The target is a DUF5133 domain-containing protein from Streptomycetaceae.

Target sequence: MLMAHPAVLDNLVEQYETLRLLHAEDGSEAVRRRMEDVGYTLCVSTGTNDVDAALIAARFHLPGARPEDDSVLSA

Starting nanobody, numbered sequentially along the chain: QLQLVESGGGLVQAGGSMRLSCAASRNIGSLLTGWHRQAPGKQRELVAKIHGSSTEYADSVKGRFTISRDNTKNTVYLQMNSLKVEDTAVYYCAAFDKRSRSAYWGQGTQVTVSS

This is the structural model for those sequences.
Amino acid sequence: MLMAHPAVLDNLVEQYETLRLLHAEDGSEAVRRRMEDVGYTLCVSTGTNDVDAALIAARFHLPGARPEDDSVLSA
Amino acid sequence: QLQLVESGGGLVQAGGSMRLSCAASRNIGSLLTGWHRQAPGKQRELVAKIHGSSTEYADSVKGRFTISRDNTKNTVYLQMNSLKVEDTAVYYCAAFDKRSRSAYWGQGTQVTVSS
Repeated sequence: MLMAHPAVLDNLVEQYETLRLLHAEDGSEAVRRRMEDVGYTLCVSTGTNDVDAALIAARFHLPGARPEDDSVLSA
Repeated sequence: QLQLVESGGGLVQAGGSMRLSCAASRNIGSLLTGWHRQAPGKQRELVAKIHGSSTEYADSVKGRFTISRDNTKNTVYLQMNSLKVEDTAVYYCAAFDKRSRSAYWGQGTQVTVSS
């Protein structure tokens, strides 16, 4: 399974982190549903089966973090 | 765990119609469920997803494809109309379980659209 482009992964991580903070502040069902949608997309985009693994895989591809160490995330 | 089995794929002429089915091993009524496709040499892409009463479609399929769910059969459908050669791909069903925060995938079904 091919991983998504790093820019797509960066955007998904940013969305998830924003929604997590909003959910912690308000706890609304609308925010929770949105987090599920983004969580699903993260799993799909990283070829992982759970959100925690997806976030690790996505962050590994973040610009400037560790681009030379992408052998762990190669598909 | 959750098992998903796709069916309904095959060969179809351009302009034709086809319905894909994704049967789940247990109740999927509340689960976020979607269809994805992967053509040879390309990245897997979202085709359609359904979450409660909300649906979302890729721009390339809007107006031609319809996702729906039958909770009495634990099945999600993809109705594909006005098929084009570029719709040729392996189609995968996926579902997200919010309790485990995990995604589950089927094995895929081939759709081939001939001109």

All structures and binding outcomes here are computed predictions rather than measurements.

Q: The binder's Gly34, in CDR1, only grazes target Tyr40. Does glutamate in place of Gly34 favour binding or disfavour it?

A: It strongly disfavours predicted binding relative to the starting design, which remains the running best. No reliable complex emerges, perhaps because a charged side chain crowds the aromatic ring.

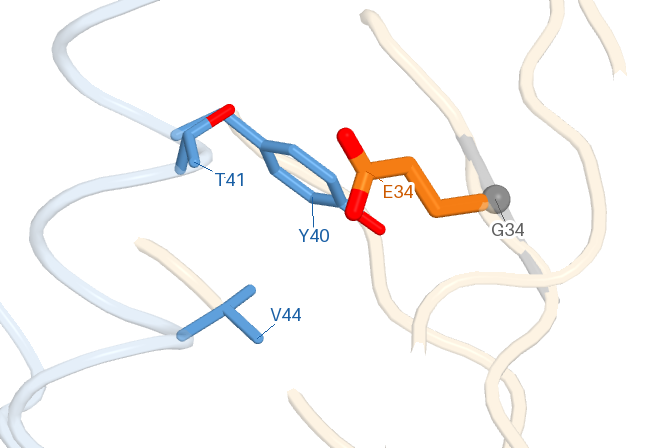
Glutamate in place of Gly34 near target Tyr40, Thr41 and Val44, with the old residue gray, the new orange and the target's residues blue. Dashes in these pictures mark polar contacts in a single prediction; only those that persist from model to model count as bonds in the text.

Q: Does tyrosine in place of the same Gly34, beside target Tyr40, sacrifice binding strength?

A: Yes, much of the predicted strength is sacrificed, and the binder's placement becomes uncertain. Tyrosine is uncharged, so bulk may be the problem it shares with glutamate.

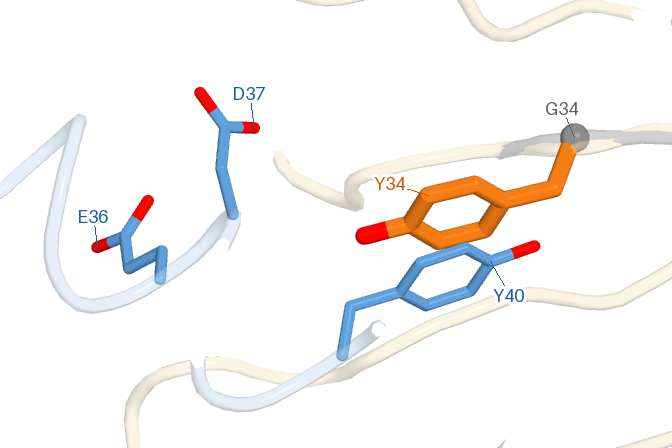
Tyrosine in place of Gly34, with target Glu36, Asp37 and Tyr40.

Q: In CDR3, Ser102 rests against target Asp50. Would you expect proline in place of Ser102 to destabilise the complex?

A: Yes, the modelled complex is greatly destabilised and has no dependable arrangement. Proline restricts the backbone and might disturb the flanking Arg101 and Ala103, which make backbone hydrogen bonds to target Val51 and Asn49.

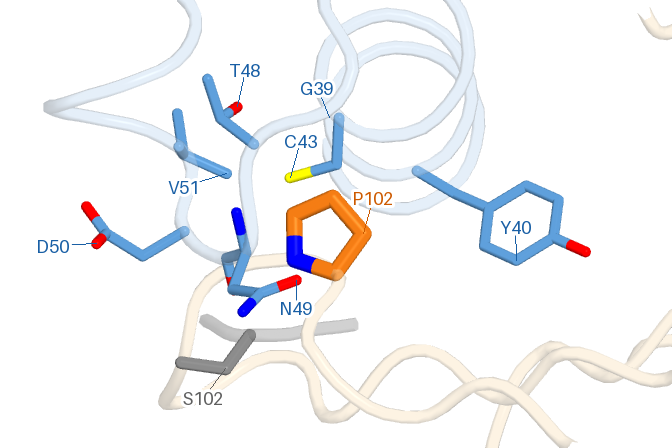
Proline in place of Ser102, with target residues including Asn49, Asp50 and Val51.

Q: His51, in CDR2, lies against target Arg33 and Glu36 and hydrogen-bonds to Glu36 and Asp37. With tyrosine in place of His51, does the binder become less sticky?

A: Yes, it is predicted to be far less sticky, with no clear way of docking. The larger ring probably cannot reproduce histidine's bonds to both acidic residues.

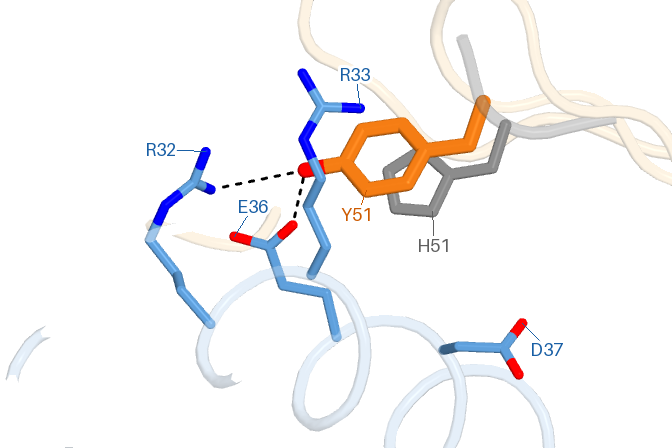
Tyrosine in place of His51, with target Arg32, Arg33, Glu36 and Asp37.

Q: Does glutamine in place of the binder's Ser102, which touches target Asp50, improve binding?

A: No, predicted binding is much worse, and the new contacts cannot be trusted. Glutamine lacks proline's backbone restriction, so this position may simply need a small residue.

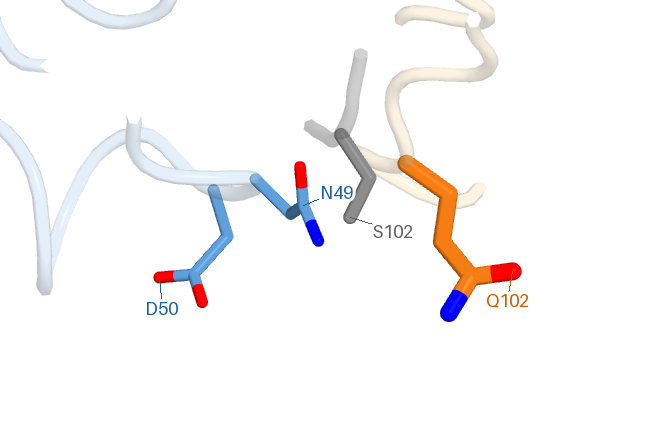
Glutamine in place of Ser102, beside target Asn49 and Asp50.

Q: If we put methionine in place of the binder's Gly34, which brushes target Tyr40, do we lose affinity?

A: Yes, computed affinity falls steeply, leaving no convincing binding mode. Charged, aromatic and flexible nonpolar replacements all fare alike, suggesting little room for a side chain.

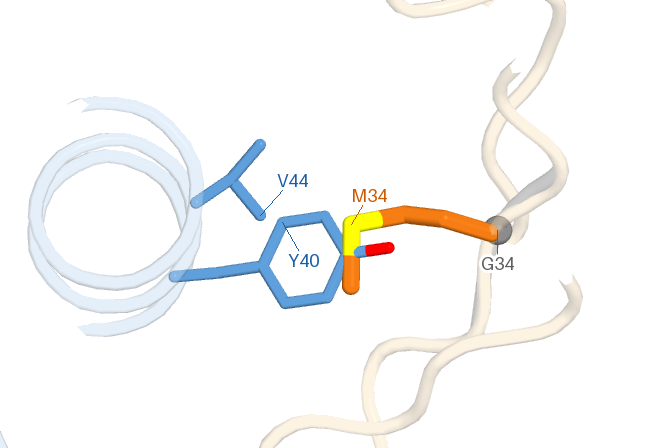
Methionine in place of Gly34, near target Tyr40 and Val44.

Q: Phe96, in CDR3, nestles among target Glu36, Gly39, Tyr40 and Val51. Does isoleucine in place of Phe96 favour binding or disfavour it?

A: It heavily disfavours modelled binding, and the interface is unresolved. Isoleucine is also hydrophobic, but its smaller, branched shape probably cannot cover the surface that the flat ring spans.

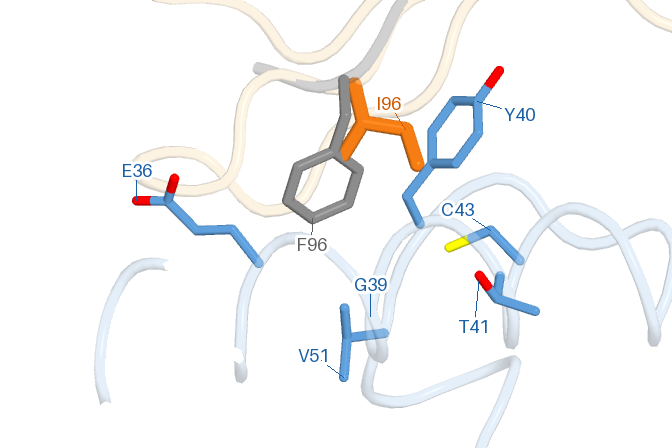
Isoleucine in place of Phe96, with target residues including Glu36, Gly39, Tyr40 and Val51.

Q: Thr33, in CDR1, makes only glancing contact with target Tyr40. Does valine in place of Thr33 sacrifice binding strength?

A: No, predicted strength improves, and this variant becomes the running best. Val33 has no lasting contact with the target, so contacts do not explain the gain. Exchanging a hydroxyl for a methyl may help the binder's own packing.

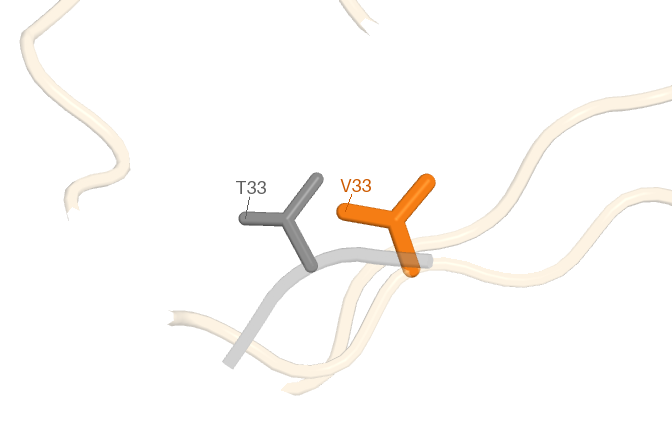
Valine in place of the binder's Thr33, with no target residue near enough to draw.

Q: With Val33 carried forward, the binder's His51 still touches target Arg33 and bonds to Glu36 and Asp37. Would you expect tyrosine in place of His51 to destabilise this complex?

A: Yes, a large destabilisation is predicted, again without a trustworthy docking. Val33 apparently does nothing to make tyrosine fit.

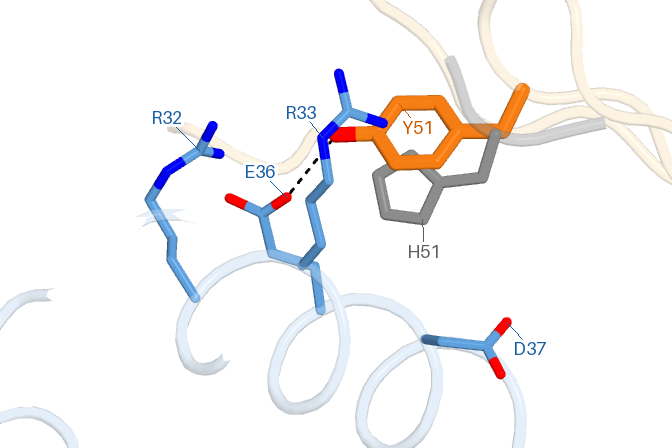
Tyrosine in place of His51, near target Arg33, Glu36 and Asp37.

Q: With arginine in place of the same His51, facing the target's acidic Glu36 and Asp37, does the binder become less sticky?

A: Yes, much less sticky in the prediction. Arg51 forms salt bridges with both acids but sits close to the target's positive Arg33, and the binder shifts. Its Gln43 gains a hydrogen bond to the backbone of target Met3 and its Lys98 a salt bridge to target Glu36, while its Ser102 leaves target Asp50. Repulsion and extra length plausibly outweigh the new bonds.

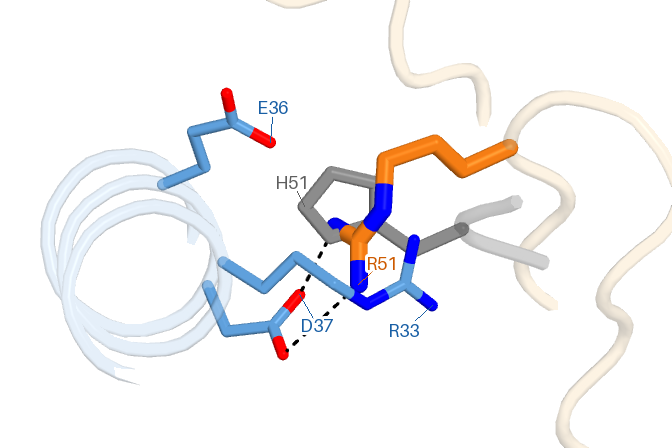
Arginine in place of His51, with target Arg33, Glu36 and Asp37.

Q: The binder's Phe96 still contacts target Glu36, Gly39, Tyr40 and Val51. Now that Val33 is present, does isoleucine in place of Phe96 improve binding?

A: No, computed binding is again far worse, with no credible complex. The preference for the ring seems to hold in both backgrounds.

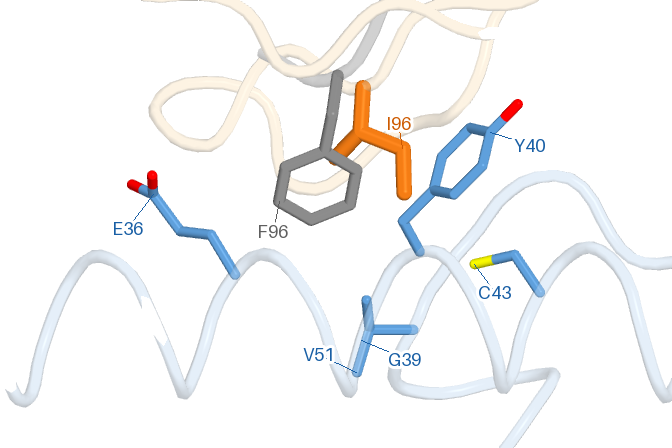
Isoleucine in place of Phe96, among target Glu36, Gly39, Tyr40, Cys43 and Val51.

Q: If we put asparagine in place of Phe96, against that same target patch, do we lose affinity?

A: Yes, predicted affinity drops sharply, and the binder cannot be placed reliably. Small, polar asparagine, like isoleucine, probably lacks the broad face this patch needs.

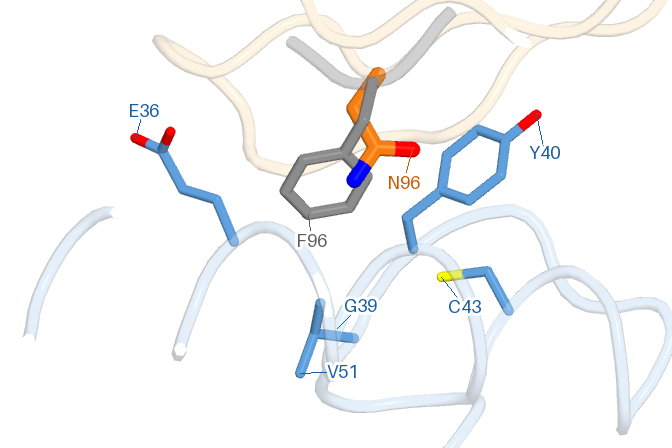
Asparagine in place of Phe96, among target Glu36, Gly39, Tyr40, Cys43 and Val51.

Q: Gly52, in CDR2, just skims target Arg33. Does aspartate in place of Gly52 favour binding or disfavour it?

A: It favours predicted binding and joins Val33 in the running best. The new aspartate forms a salt bridge with target Arg33, although the target's negative Glu29 is close. Elsewhere, binder Ser54 gains a hydrogen bond to target Arg33, the backbone of binder Gly34 gains one to target Tyr40, and binder Phe96 reaches target Cys43. Binder Ser102 loses its packing against target Asp50. The gain may reflect both the charge pairing and a closer fit.

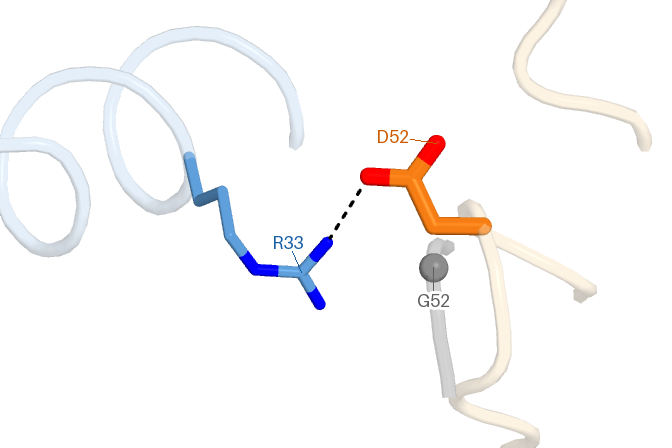
Aspartate in place of Gly52, beside target Arg33.

Q: The binder's Ser102 now only brushes target Asn49 and Asp50. Does phenylalanine in place of Ser102 sacrifice binding strength?

A: Yes, a great deal of modelled strength is lost, and the arrangement becomes uncertain. Together with proline and glutamine, this suggests that serine matters for its size or for loop shape, even when its contacts are faint.

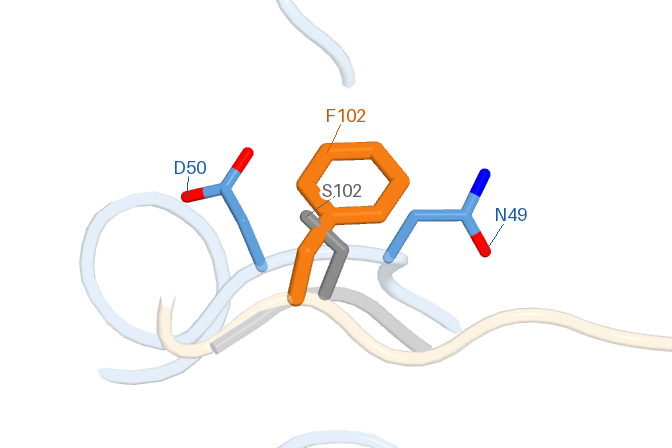
Phenylalanine in place of Ser102, beside target Asn49 and Asp50.

Q: Leu32, in CDR1, leans on target Asp37 and Tyr40. Would you expect isoleucine in place of Leu32 to destabilise the complex?

A: No, the complex is predicted to be stabilised, and this variant becomes the running best. Ile32 keeps target Tyr40 and touches Glu36 instead of Asp37. The binder's Asp52 and Ser54 lose their bonds to target Arg33, so contacts alone do not explain the gain. Isoleucine's branching may fit the helix better.

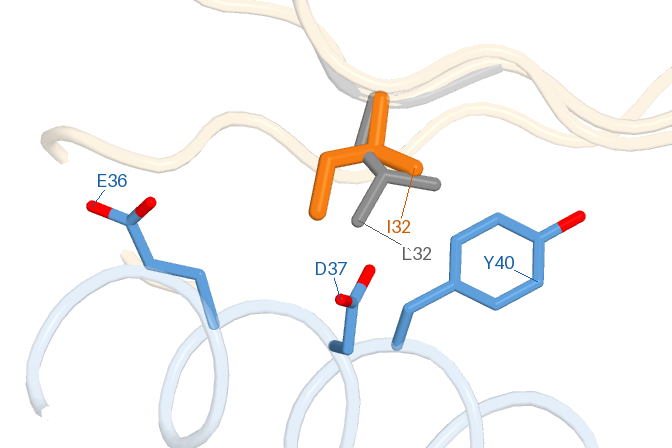
Isoleucine in place of Leu32, with target Glu36, Asp37 and Tyr40.

Q: Ser30, in CDR1, has no persistent contact with the target. With threonine in place of Ser30, does the binder become less sticky?

A: No, it is predicted to be about equally sticky, and the running best keeps serine. Thr30 also stays off the target, which may explain the tolerance. The salt bridge from binder Asp52 to target Arg33 returns without evident benefit.

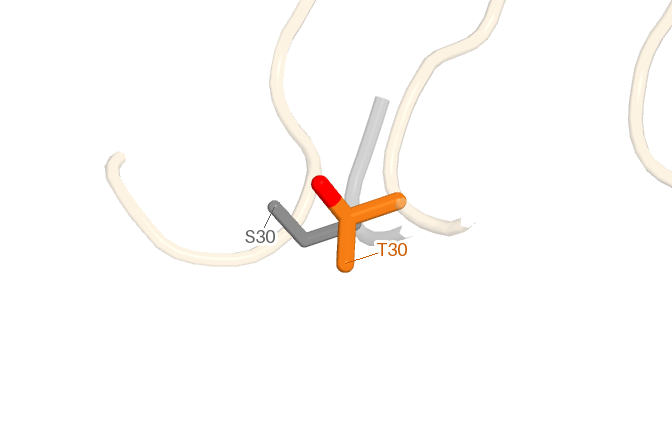
Threonine in place of the binder's Ser30, with no target residue near enough to draw.

The best variant overall carries isoleucine in place of Leu32, valine in place of Thr33 and aspartate in place of Gly52. It is predicted to bind far better than the starting design, through a confidently modelled interface.

Final sequence: QLQLVESGGGLVQAGGSMRLSCAASRNIGSLIVGWHRQAPGKQRELVAKIHDSSTEYADSVKGRFTISRDNTKNTVYLQMNSLKVEDTAVYYCAAFDKRSRSAYWGQGTQVTVSS

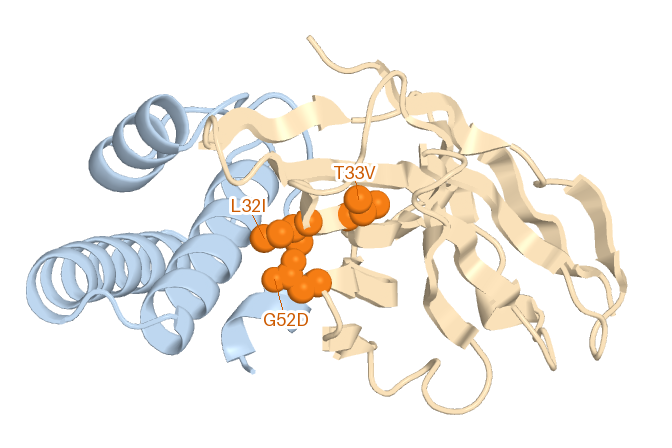
The whole final complex, with the target pale blue, the binder pale orange and the side chains that differ from the start as orange spheres.

The predictions favour a binder that surrounds the target's helical Tyr40. On the binder, this means branched, hydrophobic Ile32, the flat ring of Phe96, and hydrogen bonds from His36 and the backbone of Gly34, with Trp105 covering target Val44 nearby. The target's acidic Glu36 and Asp37 suit the binder's compact, hydrogen-bonding His51, with its positive Lys49 pairing with Asp37. Along the target's loop and adjoining helix, binder Ala103 and Arg101 make backbone bonds to Asn49 and Val51, and the arginine also engages target Tyr16 and Asp52.

The predictions also favour valine at binder position 33 and aspartate at 52, though neither holds a steady target contact in the final complex. They disfavour adding bulk at Gly34, replacing Ser102 with larger or backbone-restricting residues, lengthening His51 even to gain salt bridges, and trading the ring of Phe96 for a smaller side chain.